Engineer: This site mixes exposed aromatic rings with acidic and basic side chains, so a binder must cover a greasy patch while accommodating the charges around it. The target is a RelE/StbE family mRNA interferase toxin from an Actinomycetes bacterium, and the binder is an antibody Fv.

Target: MMPFKLEFLDLAFDEWCKLDSAVATRLRKKLDRRLEQPRIESQRLHGTLADCFKIRDDKSGSRVVYVIEDDEHVVLVVSVGKRADGAAYRIAEARRD

Starting antibody: VH: EVQLVESGGSVVQPGRALRLSCAASGITLKDRGMYWVRQAPGKGLEWLGYIGRKRTHRYYADSVKGRFTISRDNSKNTLYLQMNSLRIEDTAVYYCAKLDSSKSFFFYGMGVWGQGTTVTVSS VL: QSVLTQPRSVSGSPGQSVTISCTGTSSKRFQNMPYSWYQQHPGKAPKFMIYDDSKRPSGVPDRFSGSKSGNTASLIISGLQAEDEADYYCSSNITYYHQVFGGGTQLTVL

This is the structural model for those sequences.
């Protein structure tokens, strides 16, 4: 099974760069594993973010929020941090392409 | 064997335009991230821009934004760099390079490079 | 004026080890980003030597190794050989799509 490719929105990438290095290291390991099977229903978000899934760092509470673009075989990271403020807006903008 | 071959480099006058090609073999460019990089004589490597997979997002260095355009023709398995309003400082060897994306994690650089094509801009 | 700083030159004798450093100007941005290294002989295209800070592509000898501490990456070349004389460039990311190169380091084998 071919793993999904990882992409970031620019704003999410900026948020990733601001993580403490220990948090980034732990989340990276979880991301690498998640790309094998990114559709984990227990990690799906709710409401306006129902298309999204999360990976959480238990120690810091920081998380990666992503959508799955099945046609492109891509996991697109839309938010990184302790809050997902504006993630729905970011997704809407990305989908206008 | 994966190969990238640039062509189209020549000697041109300032203000003129030139289109470079990057033909790929042994790999399909469709759904691949691709880069253009240049190197002026005796200088270091300079990232020029990137063309993404499906979104056709194109990103450029400030030094060439507005003058250069990256495009791709998937039916010809070829990447292009359209260079307009050429300046003397655009004199360089131009390389195309493929993002190494065989793994499921972060960026890990430009795994395959062409041999380059030389552009000389002089009066 | 690169945001990645490399020494202009380093030298070593055959059989010795050398280290080439690459330091990002913004510690937060680059400490979480992977670094890559490229070797370039005169008149040749760059060759991909190290990715993801420390991993070697297929065909790169294990005497080339990489490491990273904070926002500083290092390329270590052990058992130095004459053919290692070349320019070496580090690279990392400013944004997801925008990579930058260090200014390059000229390695001389004496």

Analyst: All structures and binding outcomes here are computed estimates, not measurements. Numbering runs sequentially along each chain. Antibody residues are marked heavy or light; the rest are the target's.

Engineer: Is swapping heavy serine 101 to glutamate and heavy serine 104 to tyrosine worth pursuing?

Analyst: Not for predicted binding, which is about unchanged, so the start remains the current lead. Heavy Glu101 turns a glancing contact with Lys5 into a salt bridge, while heavy Tyr104, like the serine, only grazes Asp32. The contacts don't explain the lack of gain.

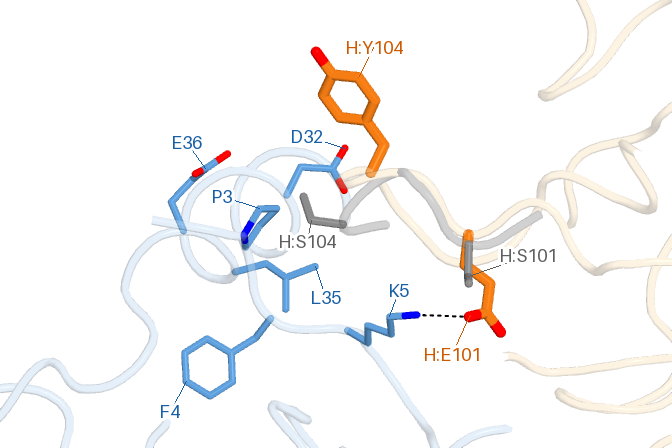
Heavy serine 101 to glutamate and serine 104 to tyrosine near Lys5 and Asp32, with old side chains gray, new ones orange and target residues blue. Here and below, any dashes link polar atoms that lie close in one sampled model; the description keeps to bonds found in a majority of the models.

Engineer: Would you keep or drop heavy leucine 99 to glutamate with heavy phenylalanine 105 to serine?

Analyst: Keep it as the current lead; predicted binding improves. Heavy Glu99 forms a salt bridge with Lys5, where leucine had no lasting contact. Heavy Ser105 hydrogen-bonds to Asp32, which the ring only rested against, and meets Leu35. Either polar pairing could help.

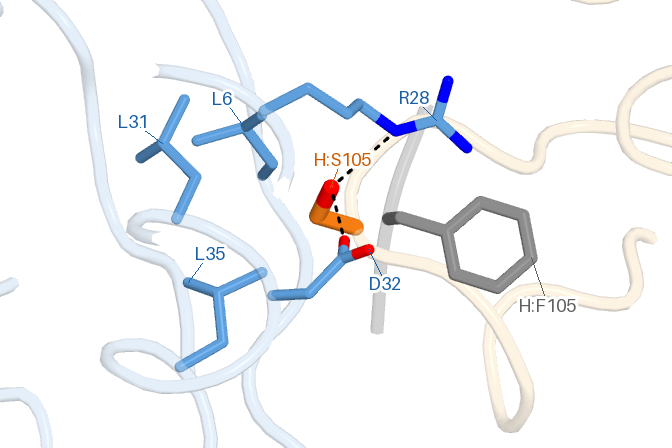
Heavy phenylalanine 105 to serine near Arg28, Asp32 and Leu35.

Engineer: Is binding impaired by light threonine 95 to serine with light tyrosine 96 to alanine?

Analyst: Not at all; it's predicted to be enhanced, and both carry forward. Light Ala96 lies against Phe8 and Phe13, where tyrosine met Glu7 and Phe8, while light Ser95 eases off Phe13. Light Asn93 gains contact with Phe13, so smaller side chains may let this loop settle onto the rings.

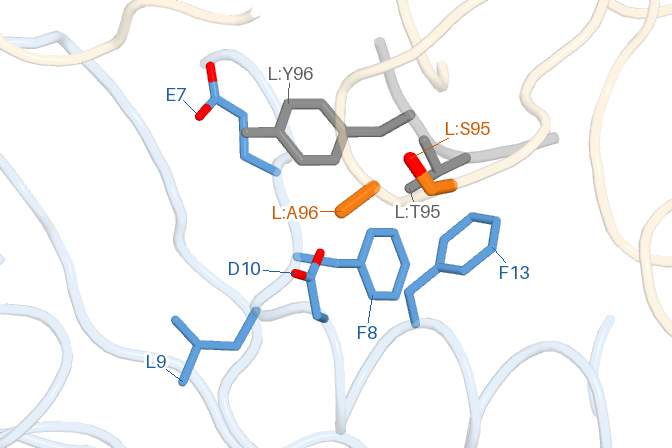
Light threonine 95 to serine and tyrosine 96 to alanine near Phe8 and Phe13.

Engineer: Is a design with heavy histidine 57 to lysine, heavy serine 105 to glycine and heavy phenylalanine 107 to tyrosine worth pursuing?

Analyst: Yes, it's predicted to bind better and becomes the current lead. Heavy Lys57 bridges to Glu7 and Glu69, where histidine only brushed Glu7. Heavy Gly105 loses the hydrogen bond that serine by now makes to Arg28, and heavy Tyr107 leaves Phe8 and Phe13. The charge pairing may outweigh those losses, but no swap is isolated.

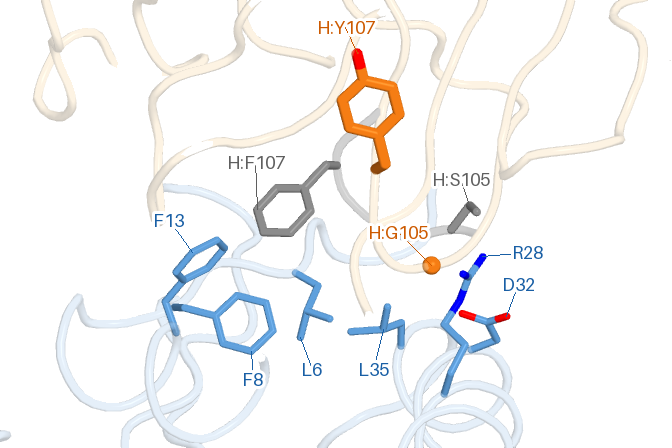
Heavy serine 105 to glycine and phenylalanine 107 to tyrosine near Phe8, Phe13 and Arg28.

Engineer: Would you keep heavy glutamate 99 to tryptophan with heavy glycine 105 to tyrosine, or drop it?

Analyst: Drop it; modelled binding suffers. Heavy Trp99 forfeits the Lys5 salt bridge. Heavy Tyr105 gains contact with Pro3, Asp32, Leu35 and Glu36, but the antibody shifts and heavy Lys57 loses its Glu7 bridge. The added bulk apparently doesn't repay the lost pairings.

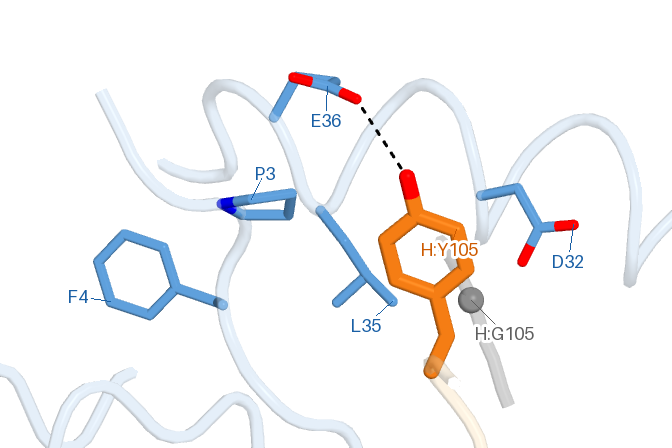
Heavy glycine 105 to tyrosine near Pro3, Asp32, Leu35 and Glu36.

Engineer: Do heavy lysine 57 to threonine and light tyrosine 97 to arginine impair binding?

Analyst: No, it's predicted to be preserved, and the current lead stands. Heavy Thr57 gives up both salt bridges, while light Arg97 trades contacts with Glu7 and Phe8 for a bridge to Asp10. Loss and gain may cancel.

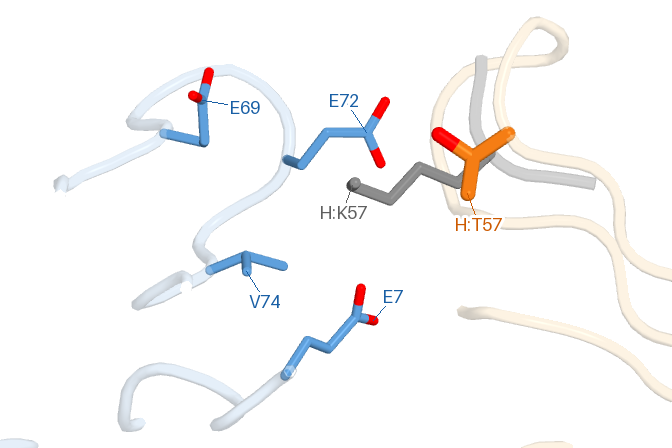
Heavy lysine 57 to threonine near Glu7, Glu69 and Glu72.

Engineer: Is heavy lysine 57 to tyrosine with light alanine 96 to valine worth pursuing?

Analyst: No, it's predicted to bind far worse. Heavy Tyr57 loses the glutamates, this time with no new bridge elsewhere. Light Val96 keeps Phe8 and Phe13 but loses Asp10, and its branching may fit poorly. Either swap could be responsible.

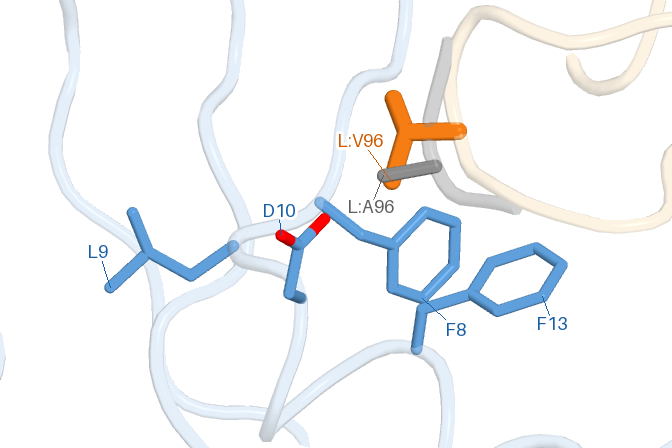
Light alanine 96 to valine near Phe8, Asp10 and Phe13.

Engineer: Keep or drop heavy glycine 52 to histidine with light methionine 33 to valine?

Analyst: Keep it; computed binding improves, making this the current lead. Heavy His52 hydrogen-bonds to Glu7, where glycine only skimmed Glu72, and light Val33 covers Phe13 as methionine did. The antibody repositions: heavy Lys57 loses its Glu7 bridge, but heavy Arg53 pairs with Glu7 and Glu69, and heavy Lys54 with Glu72. That may suit the acidic patch better.

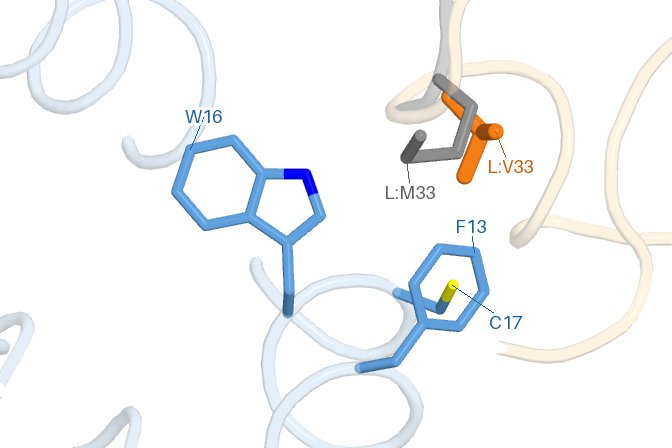
Light methionine 33 to valine near Phe13, Trp16 and Cys17.

Engineer: Is binding impaired by heavy phenylalanine 106 to glutamate with light alanine 96 to lysine?

Analyst: Yes, severely, in the prediction. Heavy Phe106 nestles among Leu6, Phe8, Phe13, Trp16 and Arg28, whereas glutamate hardly reaches Leu6 and Arg28. Light Lys96 stays against Phe8 and Phe13 but loses Asp10. Both bring charge to a greasy surface, which is probably costly.

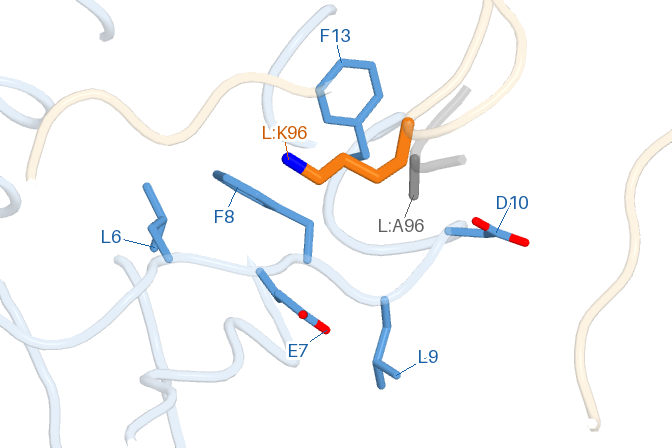
Light alanine 96 to lysine near Phe8, Asp10 and Phe13.

Engineer: Is heavy phenylalanine 106 to valine with light lysine 28 to tryptophan worth pursuing?

Analyst: Not for binding; the prediction is about level. Heavy Val106 retains only Leu6, but heavy Tyr107 picks up Phe13. Light Trp28 exchanges a hydrogen bond to the Lys18 backbone for contact with Cys17. A smaller nonpolar residue seems tolerable at heavy 106, though those gains may mask a cost.

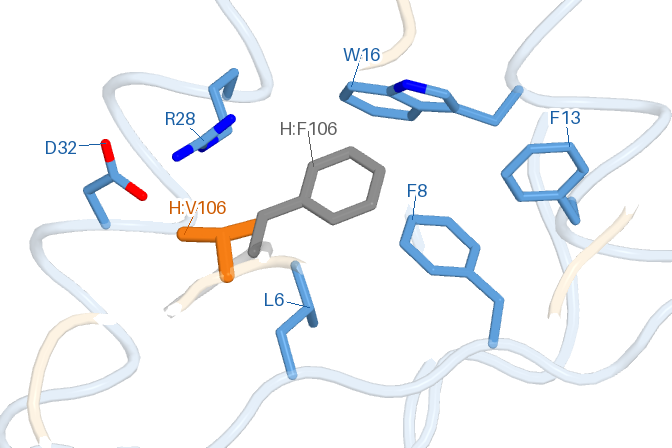
Heavy phenylalanine 106 to valine near Leu6, Phe8, Phe13 and Trp16.

Engineer: Would you keep or drop a design with heavy glycine 105 to serine, heavy tyrosine 108 to asparagine and light lysine 28 to glycine?

Analyst: Either way; expected binding hardly shifts, so the current lead stays. Heavy Ser105 loses glycine's backbone hydrogen bonds to Phe4 and Leu6, though heavy Ser104 gains one to Phe4, perhaps compensating. Light Gly28 releases Lys18, and heavy 108 is marginal before and after.

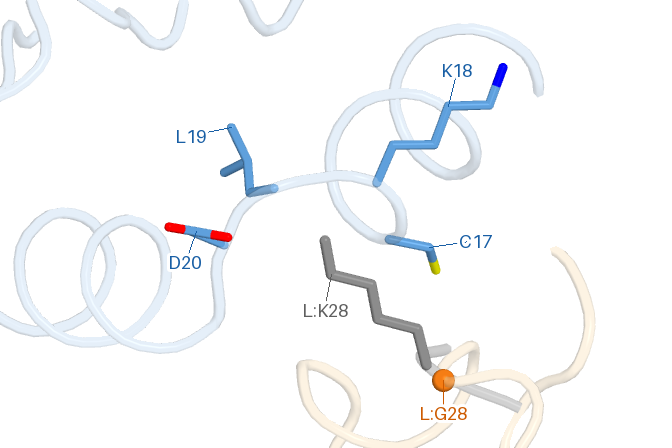
Light lysine 28 to glycine near Cys17 and Lys18.

Engineer: Do light lysine 55 to tryptophan and light tyrosine 97 to isoleucine impair binding?

Analyst: No, modelled binding is preserved, though neither carries forward. Light Trp55 removes a positive charge near Arg28 but finds no steady partner. Light Ile97 touches Glu7 without tyrosine's hydrogen bond, and heavy Arg53 loses its bridges, possibly offsetting the relieved repulsion.

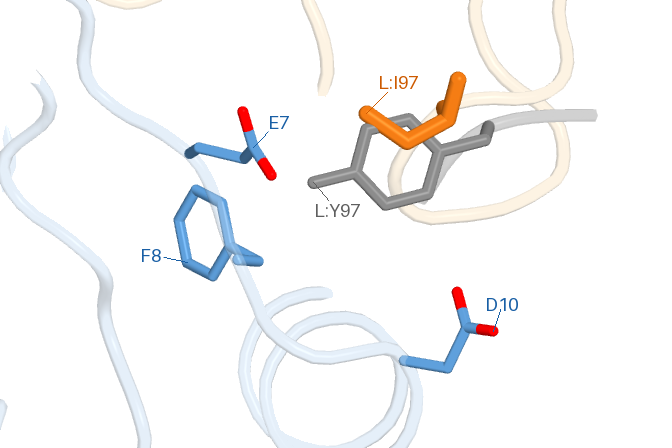
Light tyrosine 97 to isoleucine near Glu7, Phe8 and Asp10.

Engineer: Are heavy serine 102 to phenylalanine and heavy serine 104 to phenylalanine worth pursuing together?

Analyst: Not for predicted binding, which stays about the same. Heavy Phe102 brushes Met2 and heavy Phe104 rests on Pro3, just as the serines do, so the rings find no new partners.

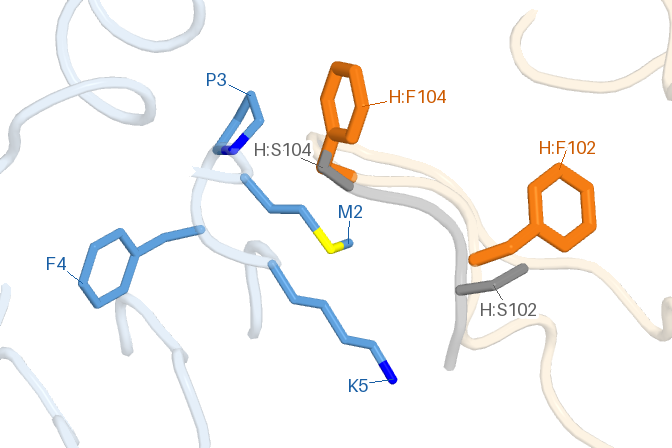
Heavy serines 102 and 104 to phenylalanine near Met2 and Pro3.

Engineer: Keep or drop light asparagine 32 to leucine with light aspartate 52 to asparagine?

Analyst: Either way; computed binding scarcely moves, and the current lead holds. Light Leu32 replaces side-chain hydrogen bonds to the backbone of Trp16, Cys17 and Leu19 with nonpolar contact on the first two. Light Asn52 holds Arg28 by a hydrogen bond instead of a salt bridge. The exchanges appear to balance.

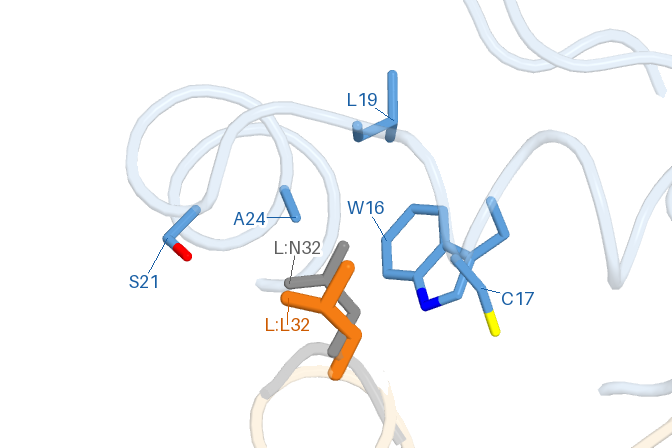
Light asparagine 32 to leucine near Trp16, Cys17 and Ala24.

Engineer: Is binding impaired by heavy arginine 53 to tryptophan with light aspartate 52 to glutamate?

Analyst: Yes, it's predicted to be impaired. Heavy Trp53 hydrogen-bonds to Glu7 and lies against Glu72 and Val74, but sacrifices the bridges to Glu7 and Glu69. Light Glu52 keeps its charge yet loses the Arg28 bridge. Weaker charge pairing at either site could explain it.

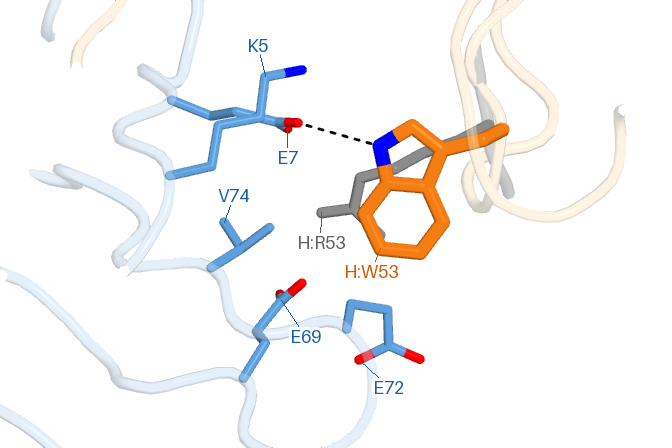
Heavy arginine 53 to tryptophan near Glu7, Glu69, Glu72 and Val74.

Engineer: Which design comes out best overall?

Analyst: The current lead, with heavy His52, Lys57, Glu99, Gly105 and Tyr107, and light Val33, Ser95 and Ala96. It's predicted to bind far better than the start, with a confidently modelled interface.

Its sequence: VH: EVQLVESGGSVVQPGRALRLSCAASGITLKDRGMYWVRQAPGKGLEWLGYIHRKRTKRYYADSVKGRFTISRDNSKNTLYLQMNSLRIEDTAVYYCAKEDSSKSGFYYGMGVWGQGTTVTVSS VL: QSVLTQPRSVSGSPGQSVTISCTGTSSKRFQNVPYSWYQQHPGKAPKFMIYDDSKRPSGVPDRFSGSKSGNTASLIISGLQAEDEADYYCSSNISAYHQVFGGGTQLTVL

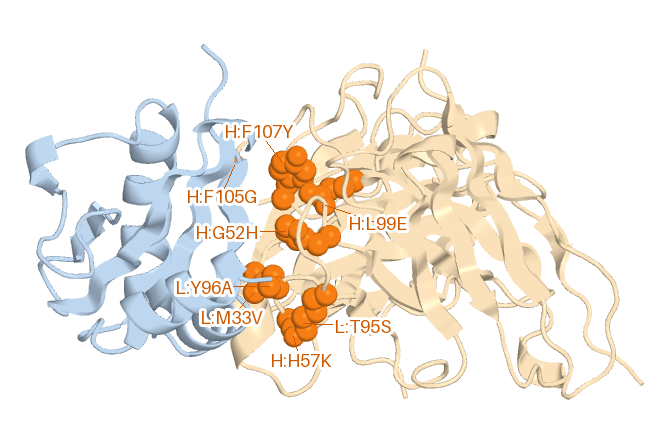
The final complex, with the target pale blue, the antibody pale orange and side chains that differ from the start as orange spheres.

Engineer: What does this target want from a binder?

Analyst: The predictions favor hydrogen-bond donors and positive charges across heavy 52 to 57, facing Glu7, Asp10, Glu69 and Glu72. Elsewhere, heavy Glu99 pairs with Lys5, light Arg29 with Asp14, and light Asp52 with Arg28, where asparagine also seems acceptable.

For the patch around Phe8 and Phe13, they favor nonpolar side chains: phenylalanine at heavy 106, with valine apparently tolerated, valine at light 33 and a small alanine at light 96. Glycine or serine suits heavy 105, beside the target's backbone.

They argue against charge on the aromatic patch and against replacing the salt-bridging residues at heavy 53, 57 or 99 with aromatics, while extra rings at heavy 102 and 104 bring no evident gain. Every design combines swaps, so these single-position preferences remain inferences.